The starting design was an antibody Fv modelled against a GNAT acetyltransferase domain-containing protein from Bacillales. Its VH CDR-H3 lay along a short target helix, while its VL loops covered the next turn and helix. All structures and binding effects here were computed, not measured, and could be mistaken.

Target: MNIRKLDQGEACPMDLLLLADPSPSIVMAYVKRGDCFVAEREGQMIGTYVLLPTRPETVELVNVAVAEKWQGKGIGKQMVLHALR

Starting design: VH: QVQLVQSGAEVKKPGSSVKVSCKASGGSFSRYLISWVRQAPGQGLEWMGGIVPNHGTANYAQKFQGRVTITADESTSTAYMELSSLRSEDTAVYYCARPNLDIGNRPVPSRFQLGIWGQGTTVTVSS VL: QSALTQPASVSASPGQSITISCTGTSSDIGYFDFVSWYQQHPGKAPKLLIFDVSKRPSGVSHRFSGSKSGNTASLTISGLQAEDEADYYCSSWDTSDRQVFGTGTKVTVL

A model of the two together, with the target as the first chain:
């Protein structure tokens, strides 16, 4: 499993993000201002998280989502650990 | 394999209400938007609103705000659309529709398409 | 909330290509890339042809393609065939998280 930041110009995984937060307009608003990361397996995006700077030296983890098929396998924990660096 | 089966045709008088059901079978129900779209005779498709069943809050087209109520029952995998204060211009075929989750890369299915449609429910409003 | 604008009708001969436009505003079709296209034959429910601007579901002919630039999406039907005679609708999502359909286009195969 590979966890990486989205490449410049790469489309954010809206369908994954909407598992955690069902409003496309709210998700788009914070994705534009934040950093979107994806978890990949075999070239497929199976999870995502978004970090949003809210104050100087403070970022918020505003979305964490795992594709339904891949839930319950510790992927969410791995992404959160990755977000802590 | 996913199917949406709607309730049967209805004939209603002006001022009454109609409640159309949409039962899903053969697939996931709770996490994906169920949309209601109507089509008056000779007219185009018109989105009325939708609901993601496990979130329980519907979103409505502005035109129908206040007259339409969309709900879902997860235990029966059934969505409902109720339209009140019926008028003759509400005569239409009413469809429920949802994403087809089998049409893209499997781990990240598209959610902004209506790949699965019910058979439609004709509602006729006449005096 | 206004319907997306489509031409009322388009006609062409078998084997030709046609393009159907779908125009809205920056707050509806121009905001997200959630454009879908539907084909509807008389008496039938709509059928999904294109989703996410340009993607085809399995089982949909490669003769159908989609694109978007700014506030206008386009459906192209190449190699027009008699069975392509139908009504076509675009759809998108607006900044209020509401779906919007286009006005519809009747395609006639001459």
């Amino acid at each position: 499993m590979n966890i990486r930041k989205l490449d410049q110009g790469e489309a954010c995984p809206m369908d994954l993000l909407l598992l955690a937060d069902p409003s496309p307009s709210i998700v788009m608003a914070y994705v534009k201002r934040g950093d979107c990361f994806v978890a990949e397996r075999e070239g497929q995006m199976i999870g995502t998280y978004v970090l949003l700077p809210t104050r100087p030296e403070t970022v918020e983890l505003v979305n964490v989502a795992v594709a339904e098929k891949w839930q319950g396998k510790g992927i969410g924990k791995q992404m959160v650990l990755h977000a802590l660096r | 394999q996913v199917q949406l089966v709607q309730s049967g045709a209805e004939v209603k008088k002006p001022g009454s209400s109609v409640k159309v059901s949409c039962k899903a079978s053969g697939g996931s129900f709770s996490r994906y938007l169920i949309s209601w779209v109507r089509q008056a005779p000779g007219q185009g498709l018109e989105w009325m609103g939708g609901i993601v069943p496990n979130h329980g809050t519907a979103n409505y087209a502005q035109k129908f705000q206040g007259r339409v109520t969309i709900t879902a029952d997860e235990s029966t995998s059934t969505a409902y659309m109720e339209l009140s204060s019926l008028r003759s211009e509400d005569t239409a075929v009413y469809y429920c529709a949802r994403p087809n989750l089998d049409i893209g890369n499997r781990p990240v299915p598209s959610r902004f398409q209506l790949g699965i449609w019910g058979q439609g429910t004709t509602v006729t409003v006449s005096s | 909330q206004s319907a997306l604008t489509q031409p009322a009708s388009v006609s062409a001969s078998p084997g030709q290509s046609i393009t159907i436009s779908c125009t809205g505003t920056s707050s509806d079709i121009g905001y997200f890339d959630f454009v879908s296209w539907y084909q509807q034959h008389p008496g039938k429910a709509p059928k999904l042809l294109i989703f996410d601007v340009s993607k085809r579901p399995s089982g949909v002919s490669h003769r159908f393609s989609g694109s978007k630039s700014g506030n206008t999406a386009s459906l192209t039907i190449s190699g027009l065939q008699a069975e392509d005679e139908a009504d076509y609708y675009c759809s998108s999502w607006d900044t209020s998280d509401r779906q919007v359909f286009g006005t519809g286009t009747k395609v006639t195969v001459l």

Numbering runs sequentially along each chain, and residues without a VH or VL label are the target's. In CDR-H3, VH Val108, Arg111 and Phe112 together covered Asp15, Leu16, Leu18 and Pro24. VH His55 rested on Pro22, and VH Arg31 formed a salt bridge with Glu68. VL Tyr31 and Phe32 met Met28, VL Asp97 hydrogen-bonded to Ser23 and Ser25, and VL Asp52 sat near the like-charged Asp15. Each variant was compared with the template, the best design so far, which stayed in place unless bettered.

The first variant combined VH Asn105Gln, Ser110Asp and Arg111Lys, and predicted binding was greatly reduced. No reliable pose emerged. VH Arg111 had packed against Asp15 and Leu18, and the added aspartate may have been repelled by Asp15.

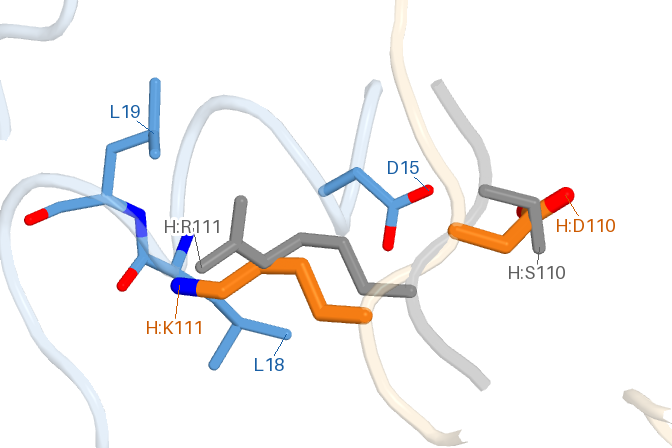
VH Arg111Lys and Ser110Asp near Asp15, Leu18 and Leu19, with old side chains gray, new ones orange and target residues blue. These views use one predicted model apiece and draw its polar contacts as dashes; the description keeps to bonds found in a majority of the models.

With VH Arg31Leu, Pro107Met and Pro109Gly, predicted affinity decreased. The placement became uncertain. Leucine could not keep the Glu68 salt bridge, and losing two prolines, one seated on Gln44 and Ile46, may have loosened CDR-H3.

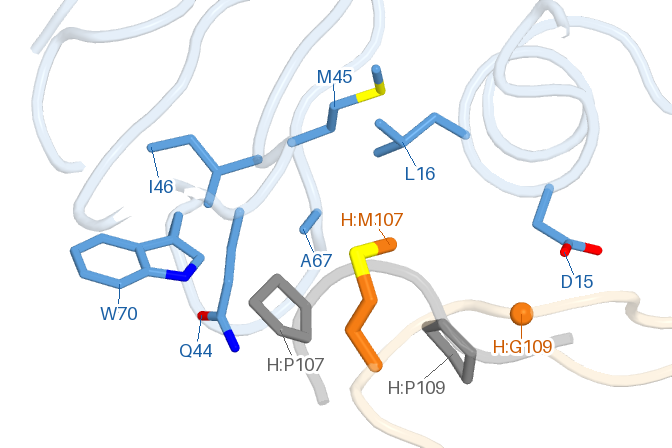
VH Pro107Met and Pro109Gly, overlaid on the template pose near Asp15, Gln44 and Ile46.

VH Pro109Ala and Arg111Tyr, together with VL Phe34Tyr, improved predicted binding. VH Tyr111 kept the backbone hydrogen bond to Asp15 and spread across Leu18, Leu19 and Pro22, a nonpolar patch that plausibly suited a ring. VH Ala109 still only grazed Asp15, and VL Tyr34 eased away from Met14. Elsewhere, VH Tyr32 gained packing on Leu19, VH Val52 met Pro22, and VL Tyr31 hydrogen-bonded to Lys32. All three mutations entered the template, though their separate effects were unknown.

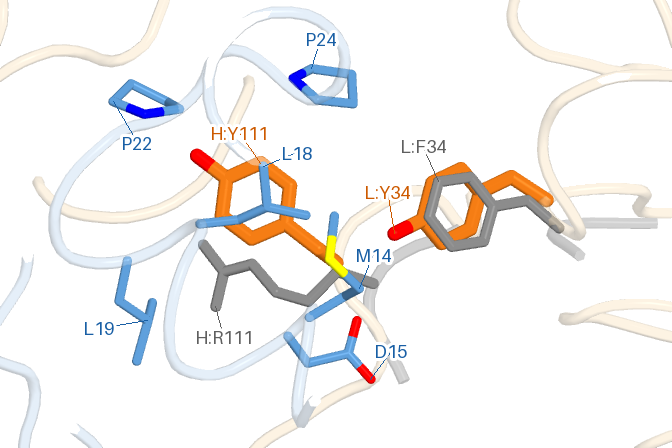
VH Arg111Tyr and VL Phe34Tyr beside Met14, Asp15, Leu18, Leu19 and Pro22.

VH Ser28Pro with VL Tyr31Pro and Asp52Ser was predicted to be strongly deleterious. No dependable complex was modelled. Any relief of repulsion at Asp15 was perhaps outweighed by losing the tyrosine that met Met28 and Lys32, or by prolines distorting two loops.

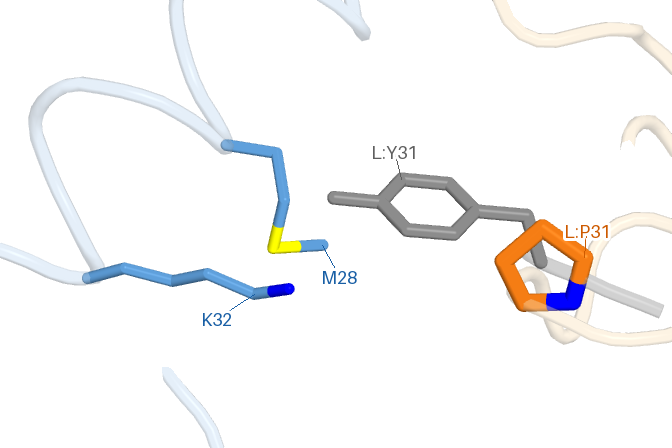
VL Tyr31Pro on the template pose, with Met28 and Lys32.

Under VL Tyr31Leu, Phe32Trp and Asp52Glu, predicted affinity decreased sharply. New contacts could not be assigned. Leucine lacked the hydroxyl for Lys32, tryptophan may have crowded Pro24 and Met28, and glutamate retained the negative charge near Asp15.

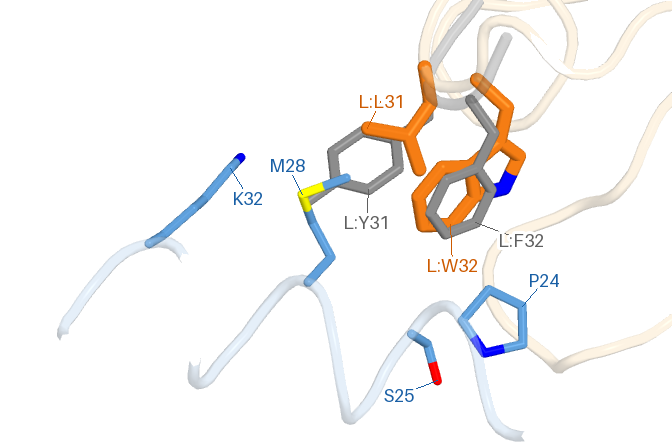
VL Phe32Trp and Tyr31Leu, overlaid near Pro24, Met28 and Lys32.

Next came VH Val52Ile and Tyr111Arg with VL Tyr31Phe, which reduced predicted binding. VH Ile52 still touched Pro22, but the restored arginine kept only Leu18, losing Asp15, Leu19 and Pro22. VL Phe31 held Met28 without the Lys32 bond, and VH Tyr32 left Leu19. A regained salt bridge from VH Arg31 to Glu68 and packing of VH Val108 on Ala67 apparently did not compensate.

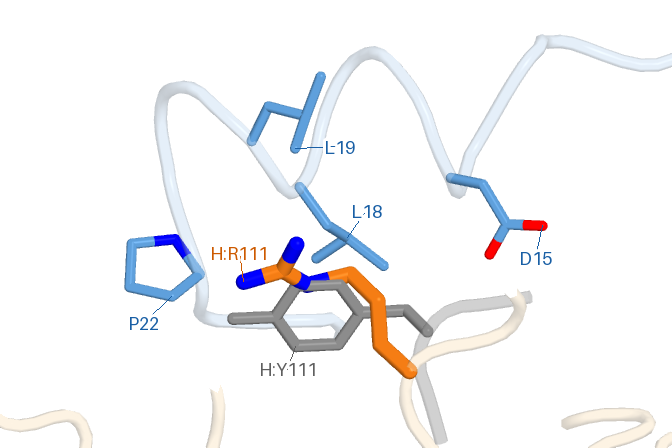
VH Tyr111Arg beside Asp15, Leu18, Leu19 and Pro22.

VH Tyr111Lys with VL Tyr34Phe and Thr95Leu was expected to hurt considerably. The pose was unresolved. Both VL positions had been marginal contacts, so suspicion fell on placing a charged lysine over the leucine patch.

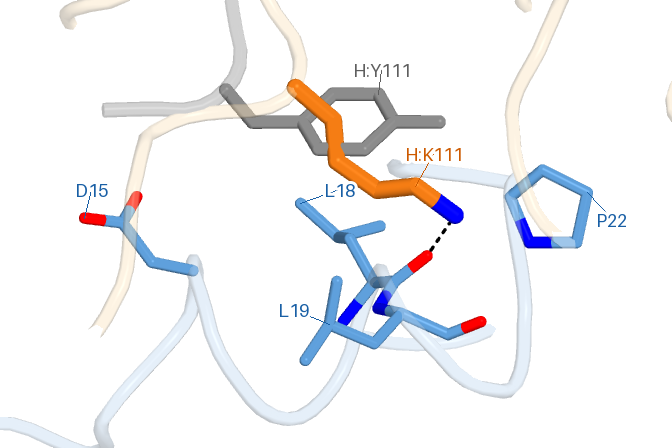
VH Tyr111Lys against Asp15, Leu18, Leu19 and Pro22.

For VH Arg106Asn and Ser110Asp with VL Asp97Asn, predicted binding was much reduced. No trustworthy arrangement was found. VL Asp97 had bonded to two serine hydroxyls and the Ser25 backbone, a cluster of donors likely to prefer a carboxylate to an amide. An acid was also again introduced near Asp15.

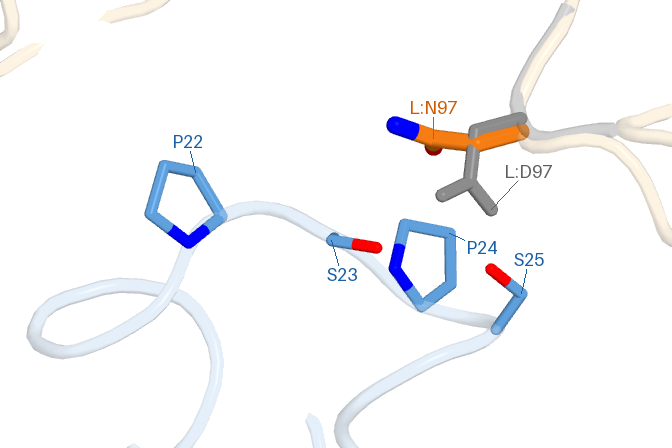
VL Asp97Asn on the template pose, beside Ser23, Pro24 and Ser25.

Combining VH Ser28Asp and Tyr111Phe with VL Tyr31His brought a large decrease in predicted affinity. The Fv had no clear placement. Phenylalanine preserved the ring, so its missing hydroxyl, the new acid near Glu68 or the smaller ring at Met28 could each have been responsible.

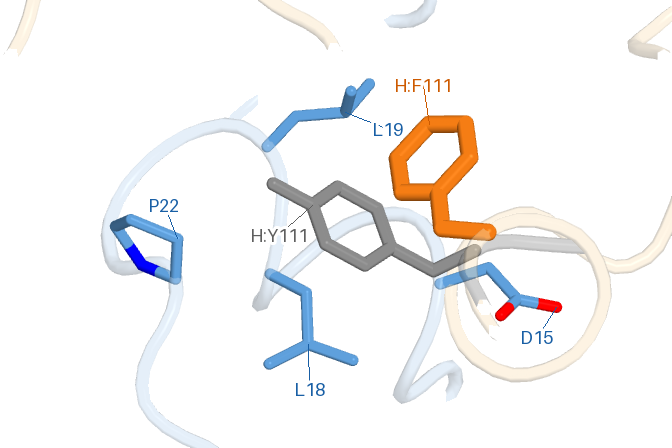
VH Tyr111Phe, overlaid near Leu18, Leu19 and Pro22.

VH Tyr111Met and Phe112Ile with VL Tyr31Leu were predicted to be highly deleterious. The resulting pose was unreliable. Three rings that had covered Leu18, Leu19, Pro22, Pro24 and Met28 became aliphatic, suggesting that hydrophobicity alone was insufficient.

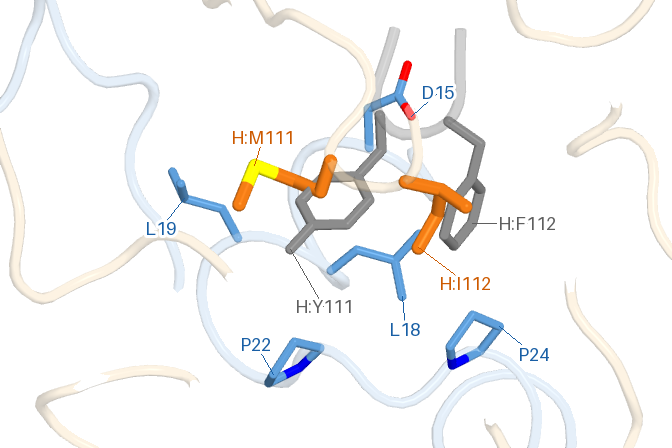
VH Tyr111Met and Phe112Ile with Leu18, Leu19, Pro22 and Pro24.

When VH Arg31Ser accompanied VL Tyr31Arg and Phe32Met, predicted binding was markedly reduced. No firm model resulted. VH Arg31 had been lying against Leu19, while the VL mutations removed both rings from Met28 and possibly set a positive charge against Lys32.

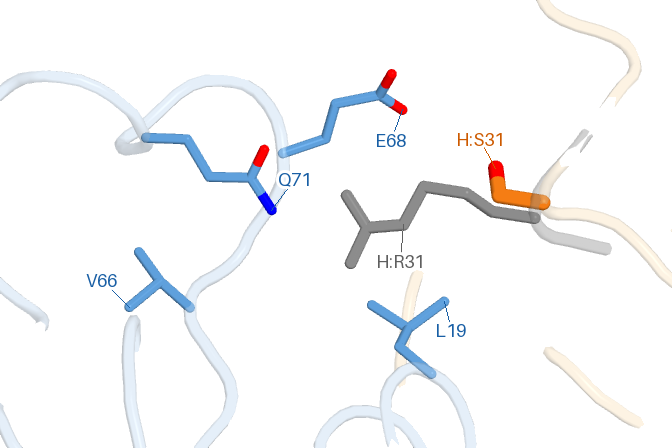
VH Arg31Ser on the template pose, near Leu19 and Glu68.

VH Tyr32Glu with VL Phe32Ile and Thr95Asn was expected to hurt badly. The binding geometry was left undefined. An acid probably suited Leu19 poorly, and isoleucine offered Pro24 and Met28 no flat face.

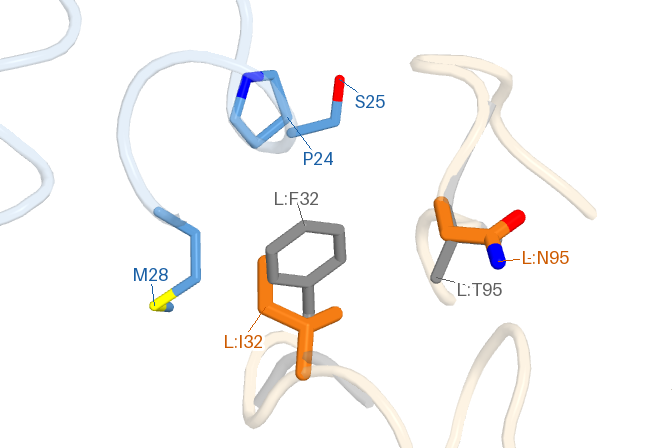
VL Phe32Ile and Thr95Asn, overlaid beside Pro24, Ser25 and Met28.

Predicted affinity decreased steeply with VH Tyr111Val and VL Tyr31Leu and Phe32Lys. The complex could not be placed with confidence. Valine was probably too short to span Leu18 to Pro22, and lysine put a charge where a ring had covered Pro24 and Met28.

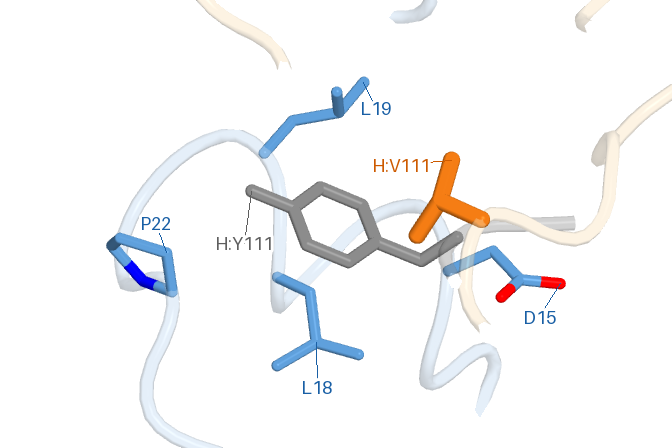
VH Tyr111Val on the template pose, with Leu18, Leu19 and Pro22.

VH Val108Thr and Ser110Arg with VL Phe32His greatly reduced predicted binding. No convincing pose remained. VH Val108 had nestled against Asp15, Leu16 and Leu19, so making both it and VL Phe32 more polar may have cost more than an arginine near Asp15 could return.

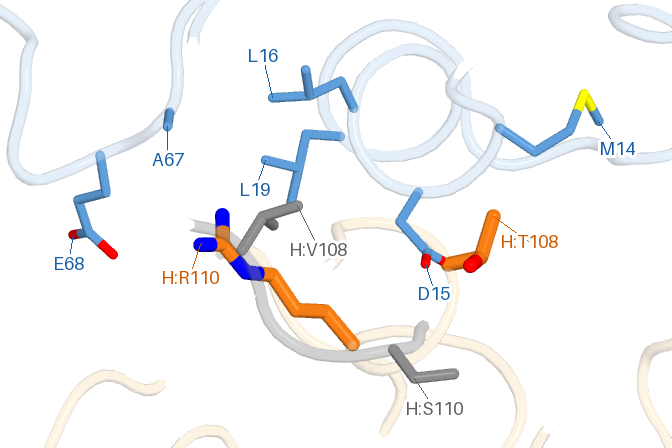
VH Val108Thr and Ser110Arg, overlaid near Asp15, Leu16 and Leu19.

The set of VH Tyr32Trp, VH Ser110Phe and VL Asp52Phe was predicted to be very deleterious. Its contacts were indeterminate. All three side chains grew, one at Leu19 and two near Asp15, making crowding a plausible cause.

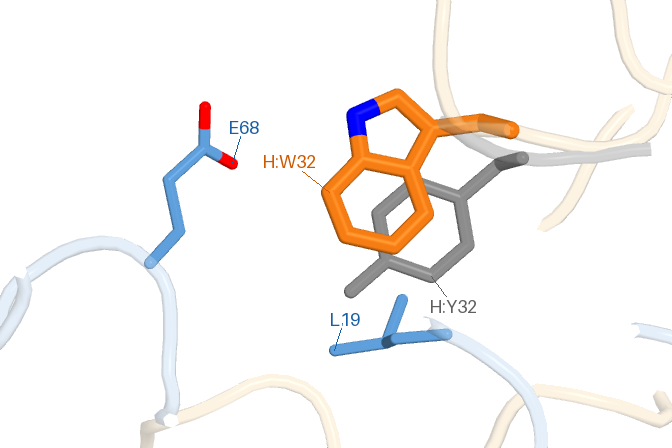
VH Tyr32Trp on the template pose, near Leu19 and Glu68.

With VH Arg31Ser, Arg106Thr and Phe112Gly, predicted affinity increased greatly. VH Ser31 traded packing on Leu19 for a hydrogen bond to Glu68, while VH Thr106, like the arginine, only brushed Gln44. VH Gly112 made no lasting contact, but VH Tyr111 took over Pro24 as it left Leu19. VH His55 gained packing on Ala20 and a bond to the Leu19 backbone, although VL Tyr31 lost its bond to Lys32. Shedding bulk may have let the loops settle differently. Because VH Arg31Ser had also appeared in an unfavorable variant, it could not be credited alone. All three mutations were kept.

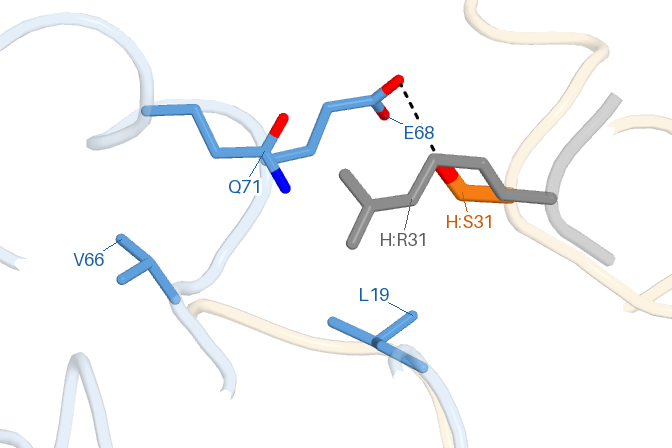
VH Arg31Ser beside Leu19, Val66 and Glu68.

That variant was the best overall, with predicted binding much improved over the start and a moderately confident interface. It carried VH Arg31Ser, Arg106Thr, Pro109Ala, Arg111Tyr and Phe112Gly, plus VL Phe34Tyr.

Final design: VH: QVQLVQSGAEVKKPGSSVKVSCKASGGSFSSYLISWVRQAPGQGLEWMGGIVPNHGTANYAQKFQGRVTITADESTSTAYMELSSLRSEDTAVYYCARPNLDIGNTPVASYGQLGIWGQGTTVTVSS VL: QSALTQPASVSASPGQSITISCTGTSSDIGYFDYVSWYQQHPGKAPKLLIFDVSKRPSGVSHRFSGSKSGNTASLTISGLQAEDEADYYCSSWDTSDRQVFGTGTKVTVL

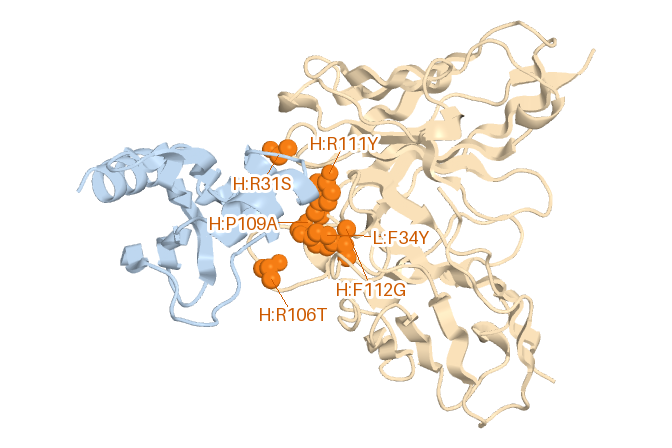
The final complex, with the target pale blue, the binder pale orange and the mutated side chains as orange spheres.

The predictions favored nonpolar cover for the target's exposed leucines and prolines. At the center, VH Tyr111 packed on Leu18, Pro22 and Pro24 and made backbone hydrogen bonds involving Asp15 and Pro22. Around it, compact VH Val108 met Leu16 and Leu19, VH Tyr32 covered Leu19, VH Val52 met Pro22, and the VL Phe32 ring lay on Pro24 and Met28.

At polar sites, the models favored well-placed hydrogen-bonding groups: VH Ser28 and Ser31 for Glu68, VH His55 for the Leu19 and Ala20 backbone, VL Tyr34 for Asp15, and VL Asp97 for Ser23 and Ser25. Neither the Glu68 salt bridge nor a ring at VH 112 was required.

Since mutations always came in threes, the cautions are tentative. The predictions argued against replacing VH Tyr111 or VL Tyr31 and Phe32, putting polar or charged groups on the nonpolar patches, and adding acid or bulk at VH 110 beside Asp15.